# Shaping an antibody interface against Meso_3270

The target was Meso_3270, a small UPF0434 family protein from Chelativorans sp. The site combined a helical stretch bearing several leucines with loops rich in proline and valine, bordered by a few charged residues.

Target sequence: MTDGRRIERTSIDPKLLELLACPVTKGPLKWDPAKNELISAKAGLAYPVRDGVPVMLPGEARPLEPDKPRR

Starting antibody Fv: VH: QVQLVQSGAEVKKPGSSVKVSCKASGGTFSSIFISWVRQAPGQGLEYLGYILLNFGWANYNEKFKGRVTITADKSTSTAYMELSSLRSEDTAVYYCARSDDDDYSFFGTFGVWGQGTMVTVSS VL: DVVMTQSPLSLPVTLGQPASISCRSSQSLVDNFGNYFLNWFQQRPGQSPRRLIYKASDRDSGVPDRFSGSGSGTDFTLKISRVEAEDVGVYYCMQLLYAPITFGQGTKLEIK

All structures and outcomes here came from computational predictions assessed at the interface, not from measurements. Antibody residues carry H: for the heavy chain or L: for the light chain, and unprefixed residues belong to the target. Numbering is sequential along each chain. Each step modified the parent sequence, meaning the best design up to that point.

## CDR-H2 and the light-chain loops

The first step combined H:L52F and H:W57M. H:Leu52 had only grazed Leu20 and Met56, while H:Trp57 lay against Ile12, Leu20, Val53 and Pro54. With both adopted, the target was predicted to be held about equally tightly, so the parent sequence stayed. H:Phe52 reached Leu16, Leu19 and Leu20, and H:Met57 touched Leu16, Val53 and Pro54. A gain at one position may have offset a loss at the other.

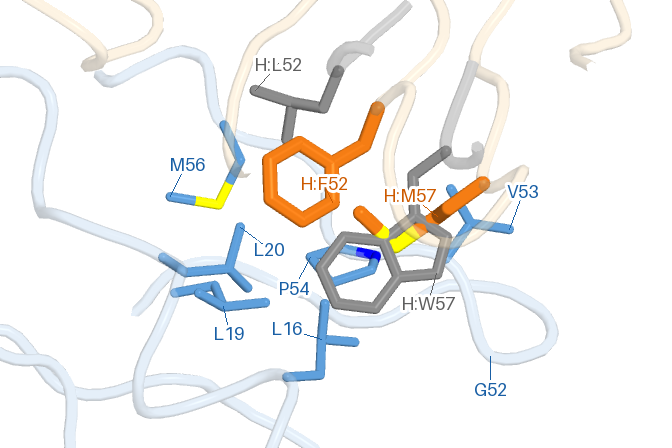
H:L52F and H:W57M are shown near Leu16, Leu20 and Val53, with old side chains gray, new ones orange and target residues blue. Only one of the repeated predictions is pictured each time, with dashes for its possible hydrogen bonds; a bond that most other predictions lack is treated as absent in the text.

L:N35L replaced an asparagine that brushed Val24. With it in place, the binder appeared to underperform the parent sequence in the prediction and was set aside. The leucine met Arg70 and the pose shifted, costing the contacts of H:Trp57 with Ile12 and the packing of L:Ala99 against Glu60. That rearrangement may have outweighed the new contacts.

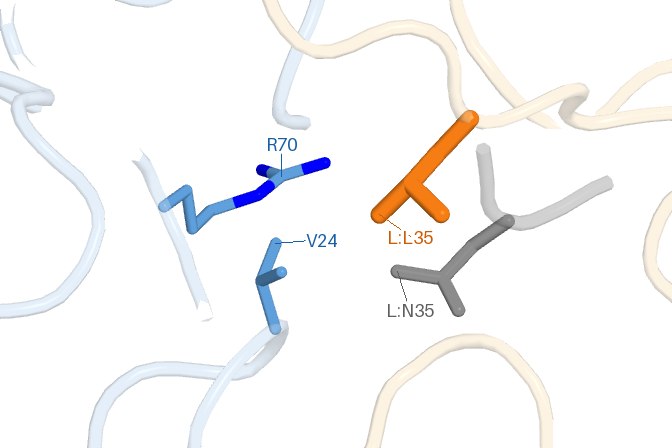
L:N35L is shown with Val24 and Arg70.

H:W57I changed only the tryptophan that covered Ile12, Leu20, Val53 and Pro54. Predicted binding trailed that of the parent sequence by a wide margin. No reliable pose emerged, so the loss of the broad indole surface was only a possible explanation.

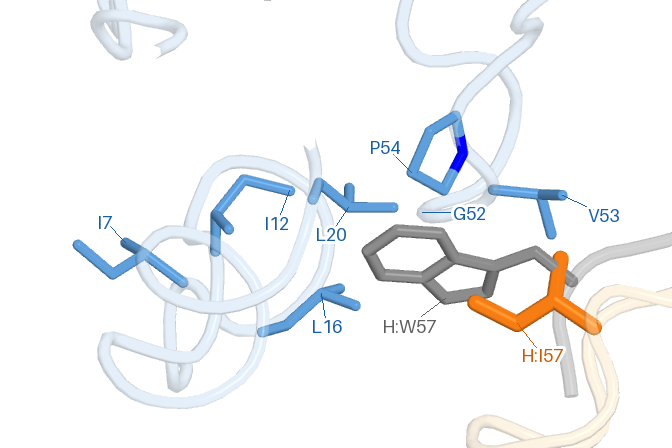
H:W57I is shown with Ile12, Leu20, Val53 and Pro54.

In CDR-L3, L:L97F replaced a leucine that rested on Pro58 and Gly59 and shared a backbone hydrogen bond with Gly59. The target was predicted to be held more tightly, and the replacement was carried forward. Phenylalanine kept the same contacts. Its flat face may have covered the proline ring and the exposed glycine backbone more fully.

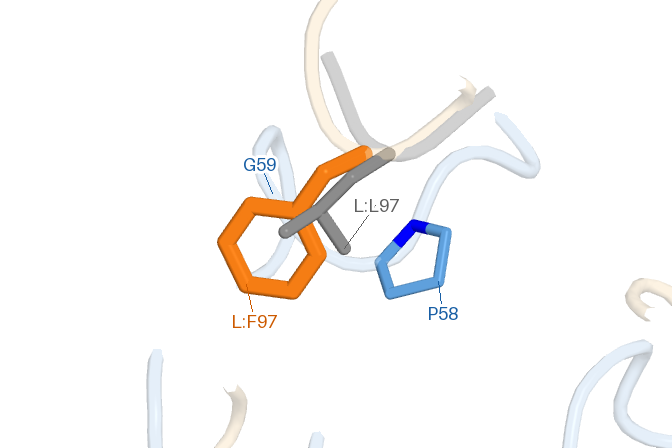
L:L97F is shown with Pro58 and Gly59.

H:L52I altered a leucine that now only skimmed Met56. The modelled binder appeared to match the parent sequence, which was retained. Isoleucine touched Leu16 in a shifted pose, and neighbouring residues gained contacts while H:Phe55 lost Leu20. Hydrophobic packing seemed to have been redistributed without net benefit.

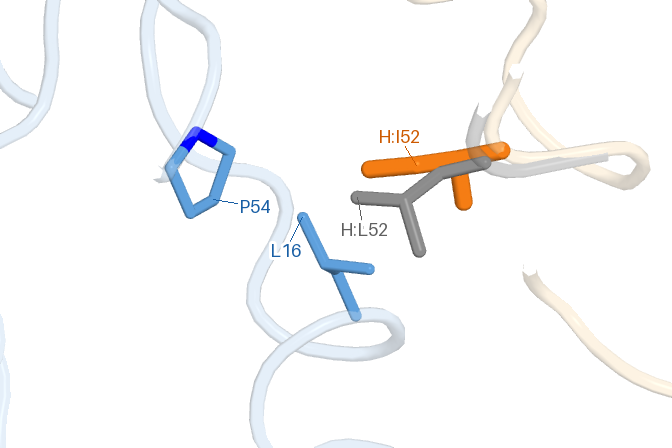
H:L52I is shown with Leu16 and Pro54, with the old binder laid onto the new pose.

L:F37W enlarged a CDR-L1 ring that by now contacted Val24 and Pro58. Computed binding surpassed that of the parent sequence, and the tryptophan was kept. It preserved both contacts and added Pro23. The larger indole probably bridged these two nonpolar stretches of the target more completely.

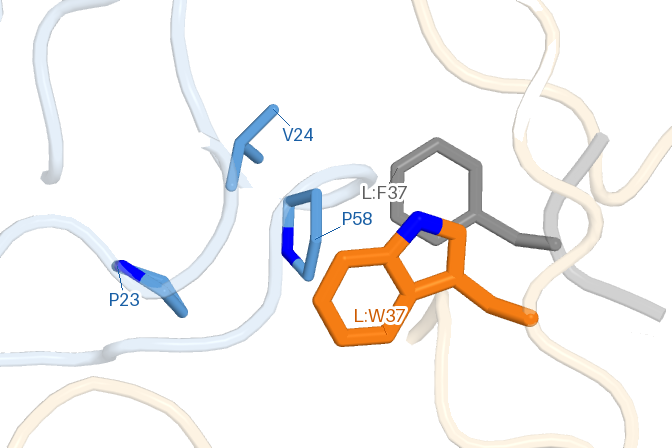
L:F37W is shown with Pro23, Val24 and Pro58.

The next step paired H:W57T with L:F33K. The tryptophan still covered Ile12, Leu20, Val53 and Pro54, and L:Phe33 touched Val24, Thr25 and Ala43. The target was expected to be held about as tightly as before, and neither replacement was kept. H:Thr57 hydrogen-bonded to the Asp51 backbone, while L:Lys33 bonded to the Lys42 backbone and retained Val24 and Ala43. These polar contacts may have compensated for the lost rings, though their separate effects were unknown.

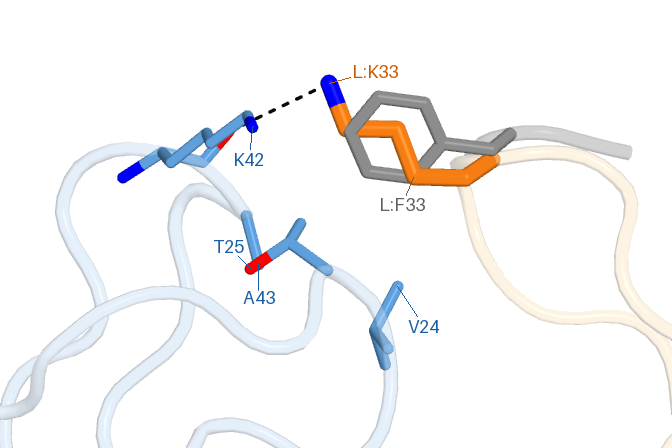
L:F33K is shown with Val24, Thr25, Lys42 and Ala43.

## The heavy chain at the leucine-rich helix

H:F55Y and H:Y104L came together. H:Phe55 had leaned on Leu16, Leu19 and Leu20, whereas H:Tyr104 scarcely reached Leu19 and Ala21. With both in place, the binder was predicted to slightly outbind the parent sequence, and both were carried forward. H:Tyr55 contacted Asp13 and Leu16 and hydrogen-bonded to Asp13, while H:Leu104 made no consistent contact. A hydroxyl suits a neighbouring carboxylate, but the small gain could not be assigned to either replacement.

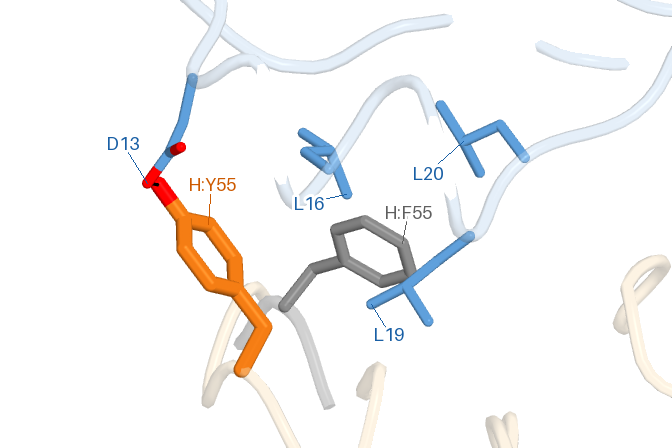
H:F55Y is shown with Asp13, Leu16, Leu19 and Leu20.

H:Y55F then removed that hydroxyl from beside Asp13, while L:L96N replaced a leucine marginally touching Leu57 and Pro58. Predicted binding resembled that of the parent sequence, which stayed. In a shifted pose, H:Phe55 met Leu16, Leu17, Leu19 and Leu20, and L:Asn96 remained peripheral. Extra leucine packing may have substituted for the Asp13 bond.

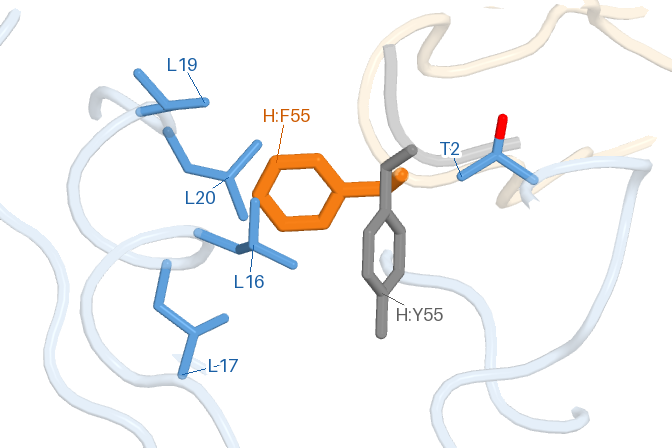
H:Y55F is shown with Leu16, Leu17, Leu19 and Leu20, with the old binder laid onto the new pose.

## Around the target's proline-bearing loops

L:Y98K replaced a tyrosine lying against Gly59. The target was predicted to be held more weakly, so the tyrosine stayed. Lysine still touched Gly59, but the pose moved and H:Tyr55 lost Asp13. A flexible, charged chain may have supported this region less well than a ring.

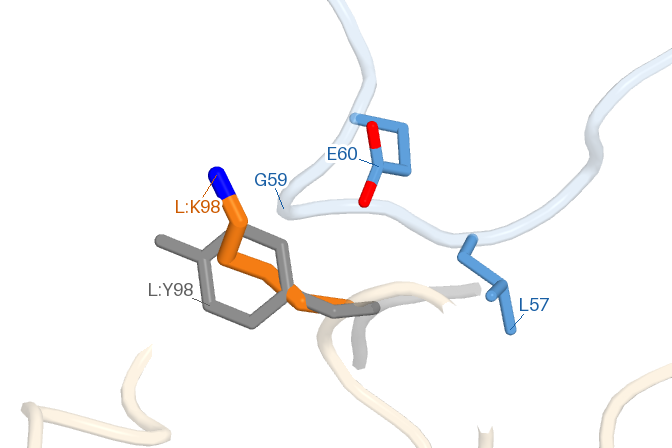
L:Y98K is shown with Leu57, Gly59 and Glu60.

L:N32Y changed an asparagine with no persistent target contact. The modelled binder appeared to underperform the parent sequence severely. Tyrosine reached Leu45, Pro63 and Pro69, but H:Phe106 lost Pro23 and H:Tyr55 lost Asp13. Added bulk at the edge probably disturbed more valuable contacts elsewhere.

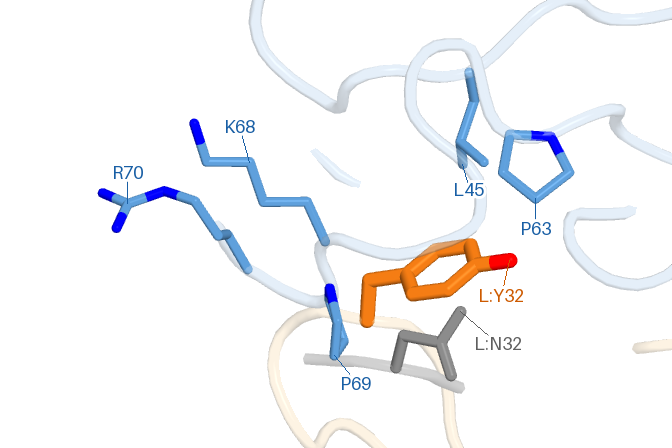
L:N32Y is shown with Leu45, Pro63 and Pro69.

L:W37Y exchanged the indole spanning Pro23, Val24 and Pro58 for a smaller ring. Computed binding trailed that of the parent sequence. Tyrosine retained only Pro58, and L:Lys55 came close to the similarly charged Lys26. This supported the idea that tryptophan's reach mattered here.

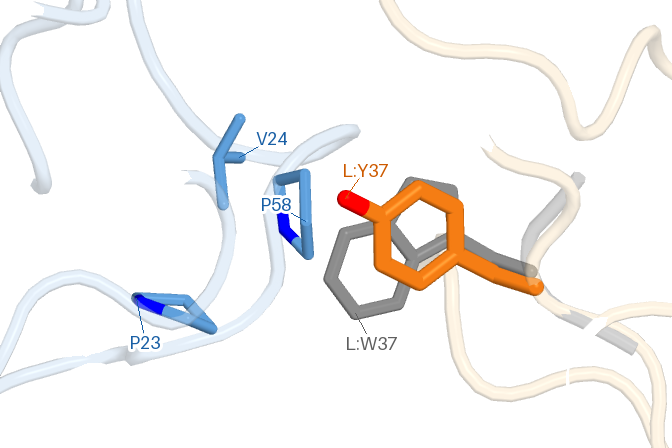
L:W37Y is shown with Pro23, Val24 and Pro58.

In CDR-H3, H:F107D replaced a phenylalanine touching Leu57. The target was expected to be held about equally tightly, and the replacement was not adopted. Aspartate formed a salt bridge with Lys26, apparently an even trade for hydrophobic packing, although other contacts changed too.

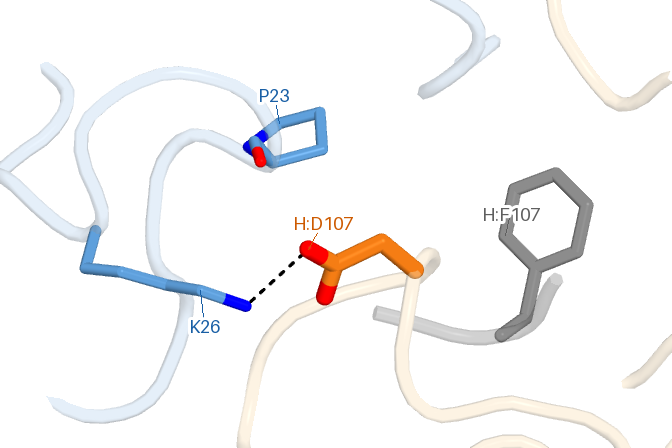
H:F107D is shown with Pro23 and Lys26, with the old binder laid onto the new pose.

L:D31V removed an aspartate that only brushed Val24. With valine in place, the binder fell far below the parent sequence in predicted binding. Valine grazed Leu45, the pose shifted, and CDR-H2 lost contacts with Asp13 and Leu16. The local contacts did not explain so large a loss, but the aspartate may have helped shape CDR-L1.

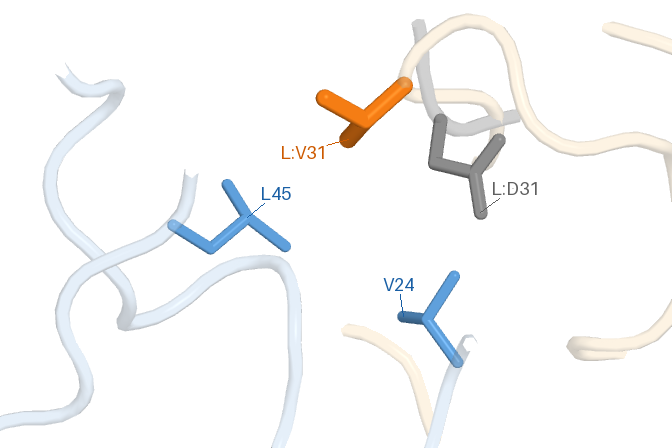
L:D31V is shown with Val24 and Leu45.

H:S30F was combined with L:W37I. The serine had skimmed Leu19, and the tryptophan covered Pro23, Val24 and Pro58. Predicted binding lagged far behind that of the parent sequence. Neither new residue held a stable contact, and the pose moved. Losing the indole was a plausible cause, given L:W37Y, but H:S30F could also have contributed.

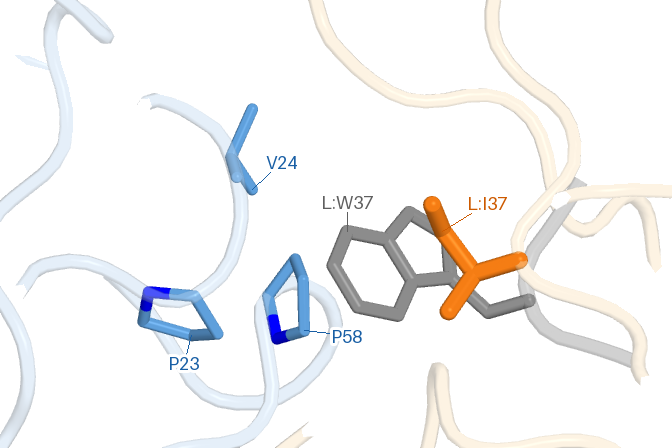
L:W37I is shown with Pro23, Val24 and Pro58.

## CDR-L1 beside Val24 and Ala43

L:F33Y added a hydroxyl to a ring resting on Val24 and Ala43. The target was predicted to be held about as tightly, so phenylalanine stayed. Tyrosine added Thr25 and a hydrogen bond to the Lys42 backbone, while H:Tyr55 lost Asp13. The new bond may have done little more than replace one to water.

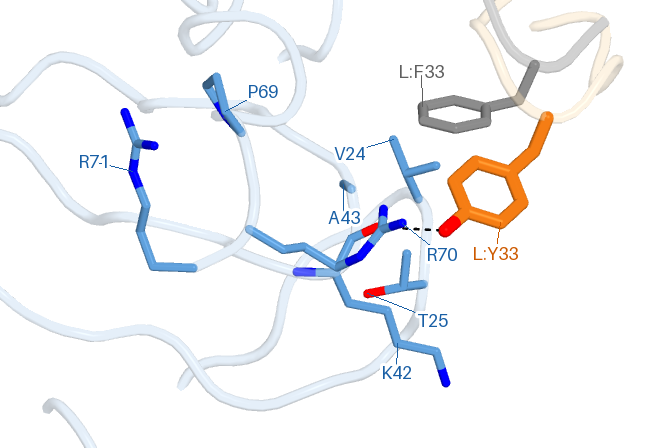
L:F33Y is shown with Val24, Thr25, Lys42 and Ala43.

L:F33L removed that same ring from Val24 and Ala43. The modelled binder again appeared to match the parent sequence, which was retained. Leucine kept only Val24, while CDR-H3 gained hydrogen bonds to the target backbone. Every residue tried at L:33 reached Val24, suggesting that an aromatic ring was optional there.

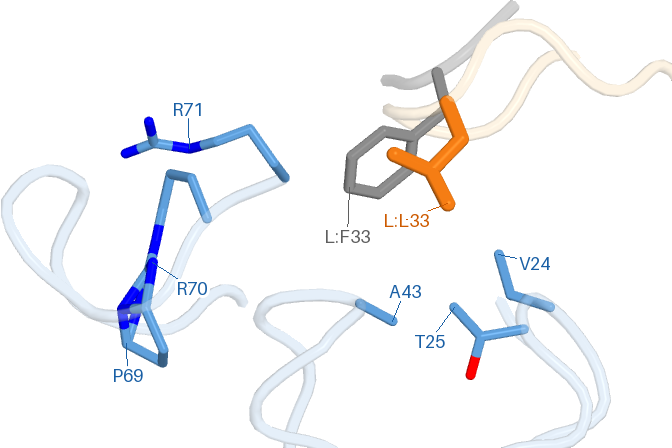
L:F33L is shown with Val24, Thr25 and Ala43.

## The whole interface

The best design carried L:L97F, L:F37W, H:F55Y and H:Y104L. Its predicted binding was far better than that of the starting antibody, with moderate confidence in the modelled interface.

Final sequence: VH: QVQLVQSGAEVKKPGSSVKVSCKASGGTFSSIFISWVRQAPGQGLEYLGYILLNYGWANYNEKFKGRVTITADKSTSTAYMELSSLRSEDTAVYYCARSDDDDLSFFGTFGVWGQGTMVTVSS VL: DVVMTQSPLSLPVTLGQPASISCRSSQSLVDNFGNYWLNWFQQRPGQSPRRLIYKASDRDSGVPDRFSGSGSGTDFTLKISRVEAEDVGVYYCMQLFYAPITFGQGTKLEIK

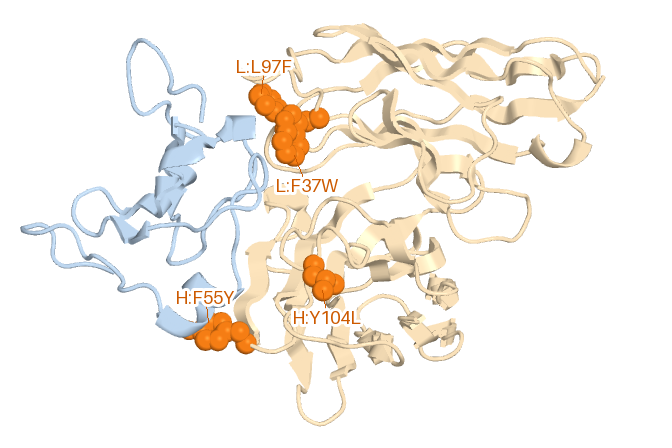
The final complex is shown with the target pale blue, the binder pale orange and side chains that differ from the start as orange spheres.

The predictions favored broad aromatic faces over the target's prolines and neighbouring backbone: L:Trp37 across Pro23, Val24 and Pro58, L:Phe97 on Pro58 and Gly59, and L:Tyr98 on Gly59. On the heavy chain, they supported tyrosine or phenylalanine at H:55 beside Leu16, and tryptophan at H:57 over Val53 and Pro54, where alternatives broke even only alongside a second replacement. H:Phe106 covered Pro23 and Leu57, and salt bridges joined H:Asp103 to Lys26 and H:Lys65 to Asp51, though these positions were never varied.

The models tolerated several side chains at L:33 and H:52, and extra hydrogen bonds or salt bridges gave no dependable gain. They disfavored shrinking L:Trp37, placing isoleucine at H:57 or lysine at L:98, and exchanging the small polar residues L:Asp31, L:Asn32 and L:Asn35 for more hydrophobic ones, even though those three made little direct contact with the target.